A helical minibinder for a halobacterial CBS domain protein

The only cysteine in the target sequence lies in a loop at the binding site, with a largely nonpolar helical patch nearby and an arginine, a valine and a tryptophan further along the chain. The target is a CBS domain containing protein from Halobacteria, and its partner is a 92-residue minibinder. All structures and outcomes described here are computed, not measured.

Target sequence: MIETTVETVTTPTTPTIDPETPVTEAAERLRTTEVSALVVLDSGTVVGVVTEGDIVALVAETGERPPVRAIMSTPVTTVASDATVFEAAERMRAAGVKHLPVVDDGVFLGLVSASSLAPYCSRHNVAVEWEDDPLRVDGSGTTGVTAGD

Starting binder: SNLYIEIFSKLIEEKLLKLKKFLDKVKESGDEEKAEKFAKIFYDAVDLYERSLIILELVADDEKAQDELVEQVLEYFDEIFEIVEEYKKKNQ

Modelled complex:
């Protein structure tokens, strides 16, 4: 049975920033693009994630305007596009995050969020797997089974 | 909330217990082929349940996401019990 993969739930147009981007610019990017997180790239390598929550936490504590590397989530945890929804959920739980950059062979592909996983938790239709099963009475070579009708 | 997850857990655990008791009856009947099929269904259902709890915790602050996940899990169990009832009907 093939489970839903991260590829299905990935947001490929997630905006990116560099580690030296001031948090005020990151906040404006979050506001104008209406995304909940930004992926931080350093020379094409994913090095962190900045969330709306990270920015709110900074503002609650200080008036300073540091670069995003000072507040971004590190070490960054990523996930491959062929990972299952459940593998992504377990990585989020283990890392204490709700967003994972999707990376295949060092190539950034997009972002997956915890909220995007919820609609895809179920497996394939159980009835499809069951259809391989004989429904025949015992005379068809099925030992110990008696057809009801 | 924690109450939401607790109610969900109790509901699904009751369904799993019911399914396990049914599987045991199929094993006792000597229907080895169907017992193997229902055993796979049971362990896949346990796996789905355990995974659903992880996601429910991750989305604890998102009622819409929680509702969508619970709906999918309940539909999955509905399909299982339709198959169980078809089996019982054919083996009366």

The cysteine, C121, is initially met by binder L48 on helix 2 and L69 on helix 3. Binder I54, I55, L58 and V59 cover the helical patch, which includes target F86, A89, M92 and A114. Binder D44 and D47 pair with target R123, while F38, I41, Y76, I80 and I83 gather around target V126 and W130. Each mutant is made from the best design so far, called the reference, and compared with it.

1. Following F38I/Q72F, predicted binding to the target is reduced. In the reference, binder F38 on helix 2 rests against target W130, and Q72 on helix 3 hydrogen-bonds to the target backbone at P119, C121 and S122. Phenylalanine cannot supply those bonds, and isoleucine removes an aromatic face from the tryptophan. Either loss could matter, but the mutant has no reliable pose to examine, and the starting design is kept.

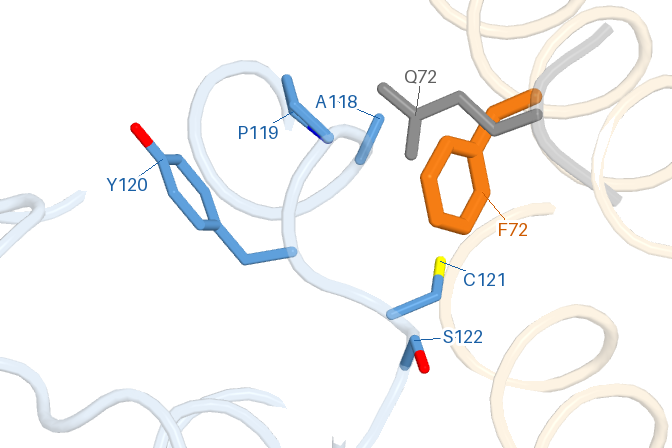
Q72F beside target P119, C121 and S122, with the old side chain gray, the new one orange and target residues blue. Dashes in these pictures mark polar contacts in a single prediction; the discussion ignores those that don't recur across predictions.

2. The L48F/L69D mutant, set against the reference, is predicted to be a weaker binder. Both binder leucines originally touch target C121, and L69 also meets A118. One replacement adds bulk, and the other puts a carboxylate where shedding water is likely to be costly. The mutant cannot be placed with confidence, so both explanations are inferences. Neither replacement is retained.

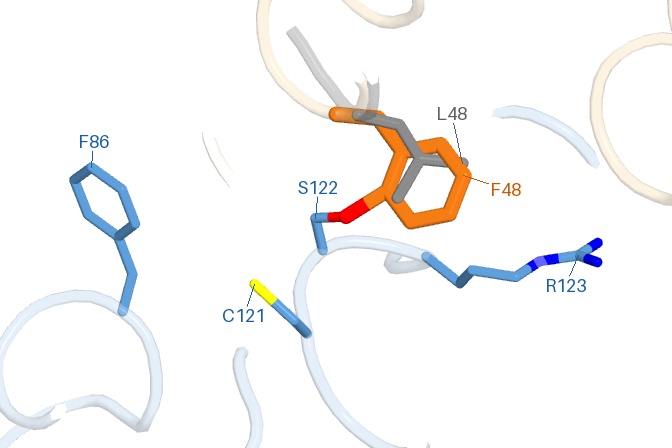
L48F among target F86, C121, S122 and R123.

3. Per the model, D44E/D62G probably lowers affinity for the target. Binder D44 on helix 2 forms a salt bridge with target R123 while lying near E129, and D62, in the loop after that helix, hydrogen-bonds to target S115. Glutamate keeps the charge but moves it, whereas glycine removes the bonding group and may loosen the loop. No dependable complex emerges to distinguish these effects, and the reference stands.

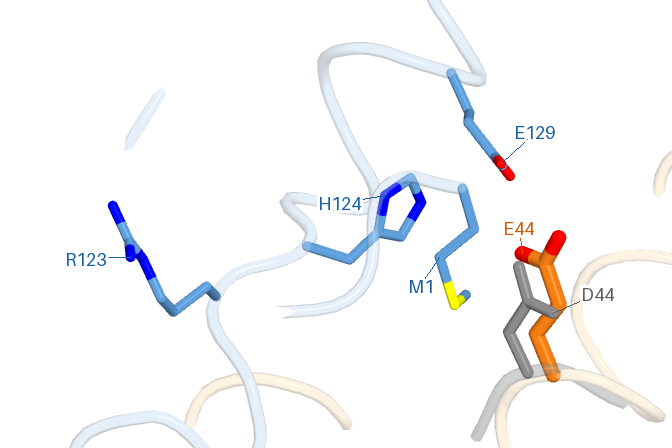
D44E with target M1, R123, H124 and E129.

4. Predicted affinity after A65W is sharply reduced. Binder A65, early in helix 3, only grazes target S115 and A118. So light a contact need not mean spare room: an indole here probably collides with the target helix and holds the partners apart. The mutant's placement is uncertain, but the loss belongs to this single replacement, and alanine stays.

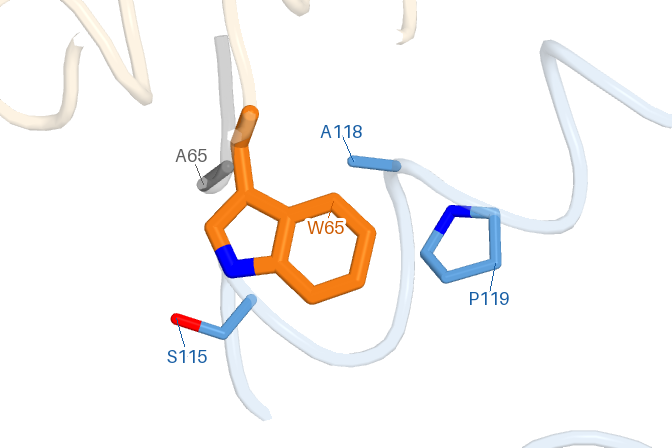
A65W next to target S115, A118 and P119.

5. If L69A is engineered into this binder, the target is expected to find it a tighter partner. Alanine still reaches target A118 and C121, as leucine did. Nearby, binder L48 trades target C121 for F86 and R123, binder Q72 settles against C121, and binder I55 leaves A118. The smaller side chain plausibly lets the helices seat differently around the cysteine while preserving the nonpolar character that aspartate lacks. This mutant becomes the reference.

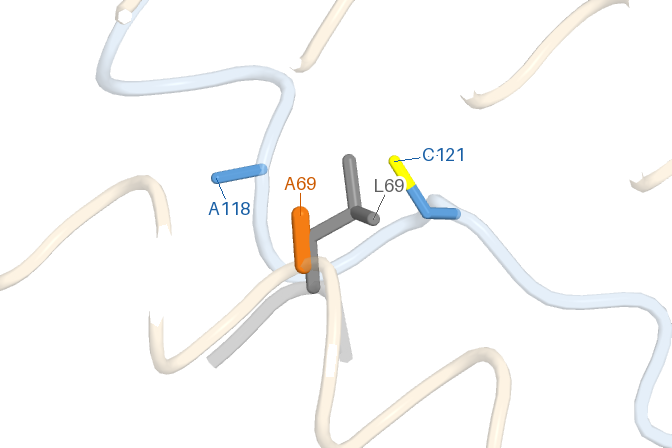
L69A facing target A118 and C121.

6. Following K40E/L58M, computed binding is greatly reduced. Binder L58 on helix 2 lies against target A89, M92 and R93, and K40, earlier on that helix, just brushes target E129. Methionine may fill the leucine's place poorly, and reversing the lysine's charge may repel E129. Their shares cannot be separated, and no convincing pose is found. Both are dropped.

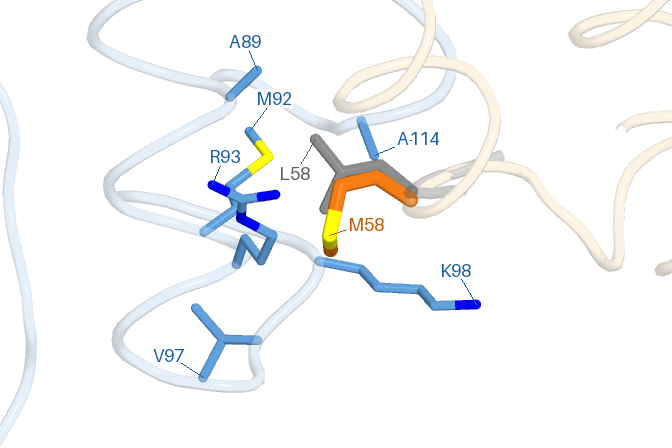
L58M with target A89, M92, R93, K98 and A114.

7. The E13Q mutant, set against the reference, is modelled as an equivalent binder. Position 13 is on binder helix 1, and neither the acid nor the amide makes a lasting contact with the target. Removing a charge away from the interface appears to matter little, and the reference keeps E13.

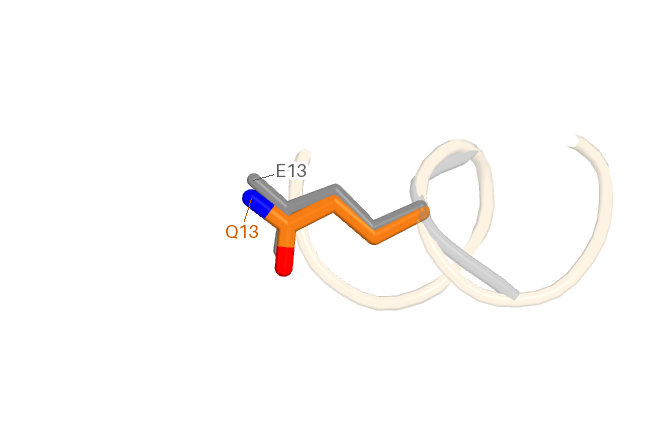
E13Q, with the old binder laid onto the new pose and no target residue near enough to draw.

8. Per the model, L58I/A65G probably lowers affinity by a wide margin. In the reference, binder L58 meets target A89, M92 and R93, and A65 now rests on target S115. Isoleucine branches closer to the backbone than leucine, changing the shape offered to the patch, while glycine removes a contacting methyl group and tends to destabilize helices. Either could explain a mutant that finds no settled position. The reference is unchanged.

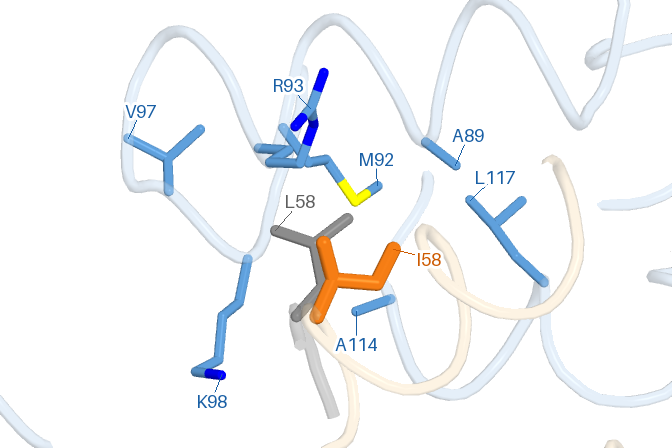
L58I with target A89, M92, R93, A114 and L117.

9. Predicted affinity after F38L is essentially unchanged. Leucine fails to maintain the phenylalanine's contact with target W130, and binder K37 also leaves that ring. Elsewhere, binder L48 loses target F86, but Q72 gains a hydrogen bond to target S122 and D44 moves away from the like charge of target E129. These shifts may offset one another, or the aromatic contact may contribute little. F38 remains.

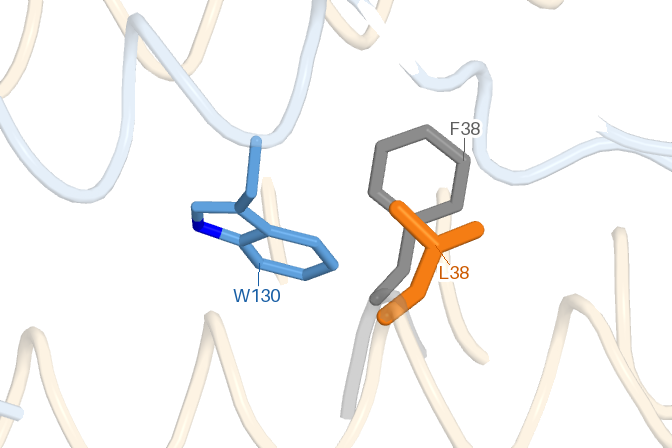
F38L beside target W130.

10. With Q72K/I83F built in, the binder is predicted to be a tighter partner. On helix 3, K72 keeps the glutamine's packing against target P119 and C121 but gives up its hydrogen bond to H124. Binder F83 retains target V126 and W130 and adds A127. Binder D47 also gains packing with target R123, and I55 with target L117, while K37 loses target W130. The broader ring may cover this nonpolar stretch better, although neither replacement is tested alone. Both enter the reference.

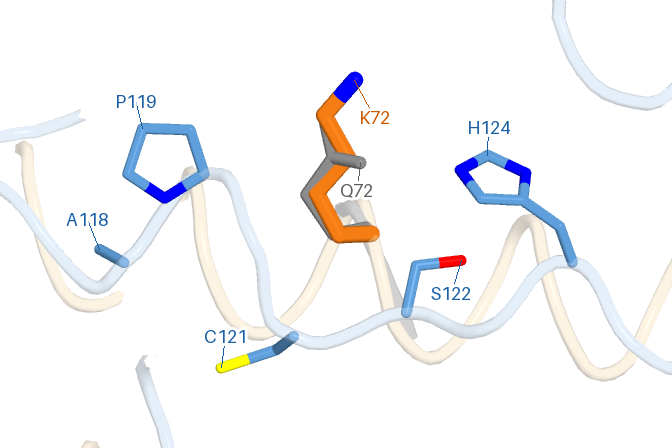
Q72K with target P119, C121, S122 and H124.

11. Following K72M/I80M, modelled binding falls steeply. Binder K72 lies along target P119 and C121, and I80, further along helix 3, touches target V126. Methionine at 72, like the earlier phenylalanine, lacks a polar tip, which may be needed beside the target loop's backbone. A flexible side chain at 80 could also disturb packing, and the mutant yields no trustworthy pose. It is set aside.

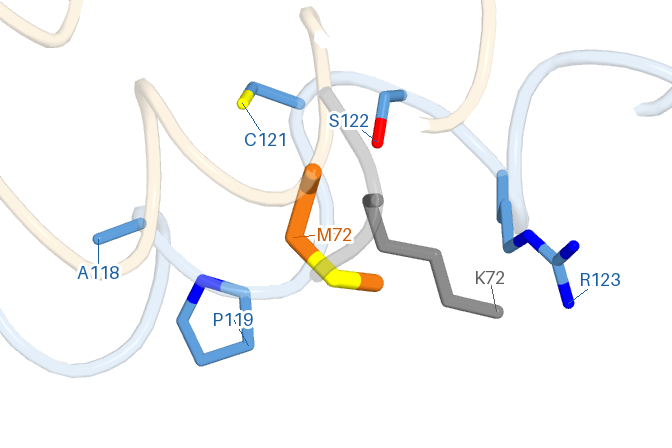
K72M with target P119, C121, S122 and R123.

12. The D47L/V73S mutant is a weaker predicted binder than the reference. Leucine at 47 on helix 2 forfeits both the salt bridge and the packing with target R123. On helix 3, serine only skims target C121 and S122, where valine sat against the cysteine. The binder shifts, losing the backbone hydrogen bond from its D44 to target R123 and the contact of its I55 with target A89. Lost charge pairing and lost nonpolar cover are both plausible causes. Neither replacement is kept.

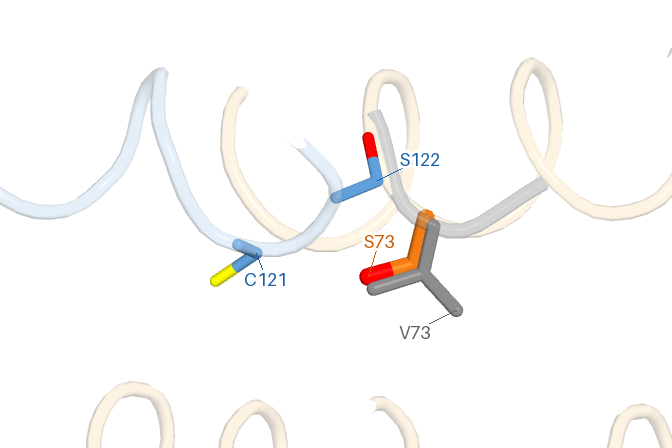
V73S near target C121 and S122, with the old binder laid onto the new pose.

13. Per the model, D44P probably does not alter affinity appreciably. Binder D44 has a backbone hydrogen bond with target R123 and another hydrogen bond with N125, whereas proline leans on target V126 and V128 in a shifted pose. Binder L48 gains target V126, while D47 loses target R123 and F38 loses target W130. New nonpolar contacts may compensate, though they do not fully explain why a helix tolerates proline here. The reference retains D44.

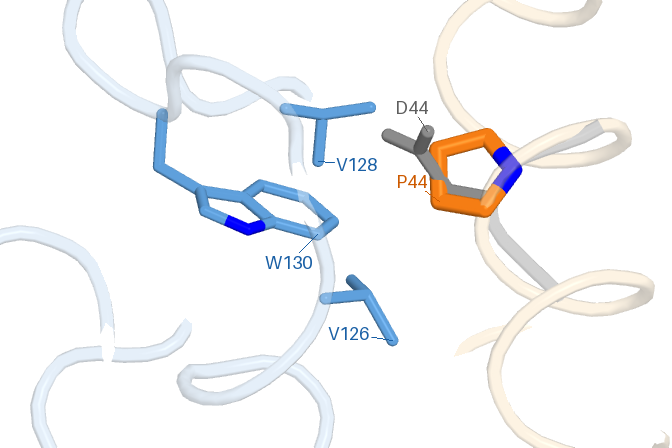
D44P near target V126, V128 and W130, with the old binder superposed on the new pose.

14. Computed affinity after F38L/E68D is reduced. This time binder L38 does reach target W130, and D68 on helix 3 keeps the glutamate's contact with target P119 while adding A118. The pose moves: binder K37 gains a hydrogen bond to the target backbone at W130 and I55 exchanges target L117 for A118, but S52 leaves target C121 and D44 loses its backbone bond with target R123. Since F38L alone is neutral in an earlier reference, suspicion falls on the shorter acid or on the combination. Both are discarded.

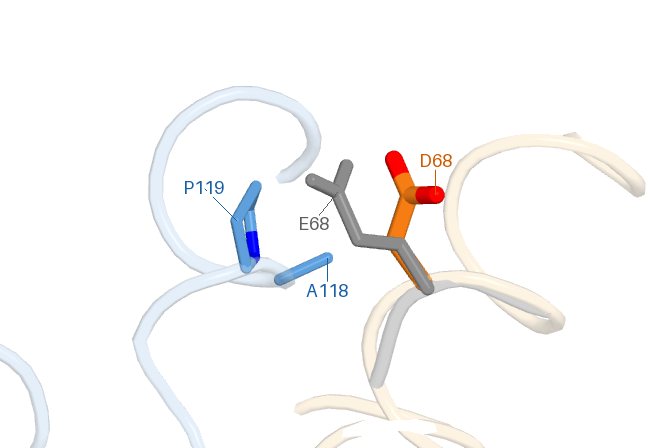
E68D near target A118 and P119, with the old binder laid onto the new pose.

15. If K40Y/I55Y is introduced, the target is expected to find the binder a much looser partner. Binder I55 on helix 2 is surrounded by target F86, A89, L117 and C121, and K40 lies against target E129. Tyrosine at 55 probably overfills a nonpolar recess, while tyrosine at 40 removes a positive charge beside an acid. No credible pose is available to apportion the loss, and the reference holds.

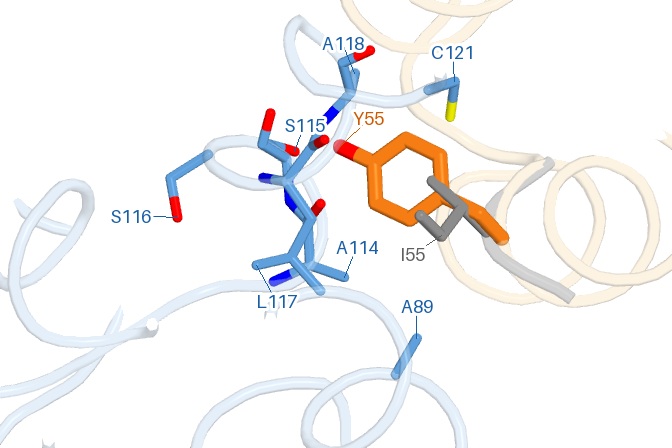
I55Y near target A89, L117, A118 and C121, with the mutant laid onto the earlier design's pose.

16. Following F83W/E86S, predicted binding is about the same. Binder W83 keeps target A127 but exchanges V126 and W130 for V145. Nearby on helix 3, serine loses the glutamate's marginal touch on target W130, and E79 leaves target V126. The larger ring seems to relocate the packing without improving it, so neither replacement is adopted.

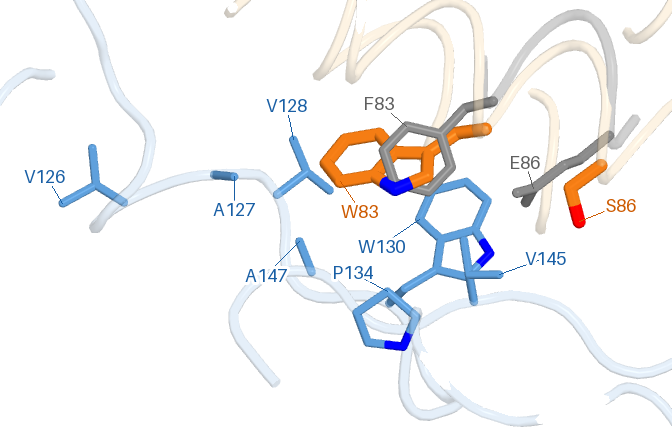
F83W/E86S with target V126, A127, W130 and V145.

17. The I5M/R51K mutant, set against the reference, is predicted to be a stronger binder. Position 5 on binder helix 1 makes no persistent target contact in either form. On helix 2, K51 stays against target F86 and near the like charge of R123, but lacks the arginine's salt bridge to target E3. Binder D44 gains target M1, and E79 loses target V126. These contacts do not readily explain the gain, which could come from either replacement. Both are carried forward.

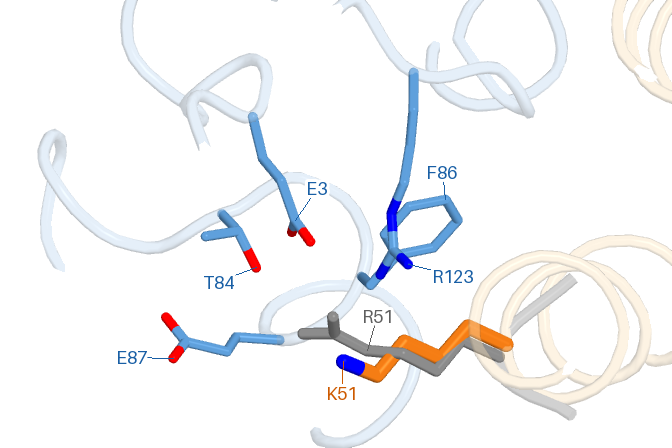
R51K with target E3, F86, E87 and R123.

The best design overall carries I5M/R51K/L69A/Q72K/I83F. Its interface is confidently modelled, and its predicted binding is far better than that of the starting binder.

Final binder: SNLYMEIFSKLIEEKLLKLKKFLDKVKESGDEEKAEKFAKIFYDAVDLYEKSLIILELVADDEKAQDEAVEKVLEYFDEIFEFVEEYKKKNQ

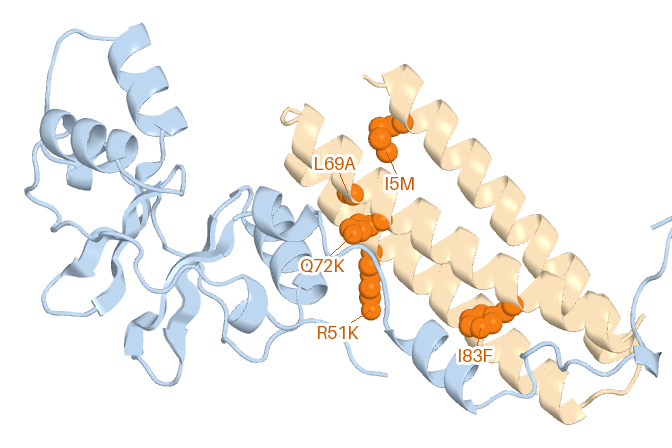
The whole final complex, with the target pale blue, the binder pale orange and the side chains that differ from the start as orange spheres.

The predictions favor a closely fitted aliphatic face on binder helix 2, with L48 and I55 against target F86 and C121, and I54, L58 and V59 across target A89, M92, R93 and A114. On helix 3 they favor alanine at 65 and 69, opposite target S115 and A118. L69A is the only improvement traced to a single replacement. Lysine at binder 72 and phenylalanine at 83 are favored as a pair, the first along target P119 and C121 and the second on target V126 and W130. Binder M5 and K51 are likewise supported only together.

Around this core, the preferred model matches binder K40 with target E129, D47 with target R123, D61 with target K98, and D62 with target S115. Binder positions 13, 38 and 44 each tolerate a replacement without predicted benefit. The clearest thing to avoid is a bulky residue at binder 65. On the less direct evidence of double mutants, the predictions also discourage aromatic rings at 48 or 55, reshaping L58, an acid at 69, a nonpolar side chain at 72, shortening E68, serine at 73, glycine at 62 or 65, and giving up the charges at 40 and 47.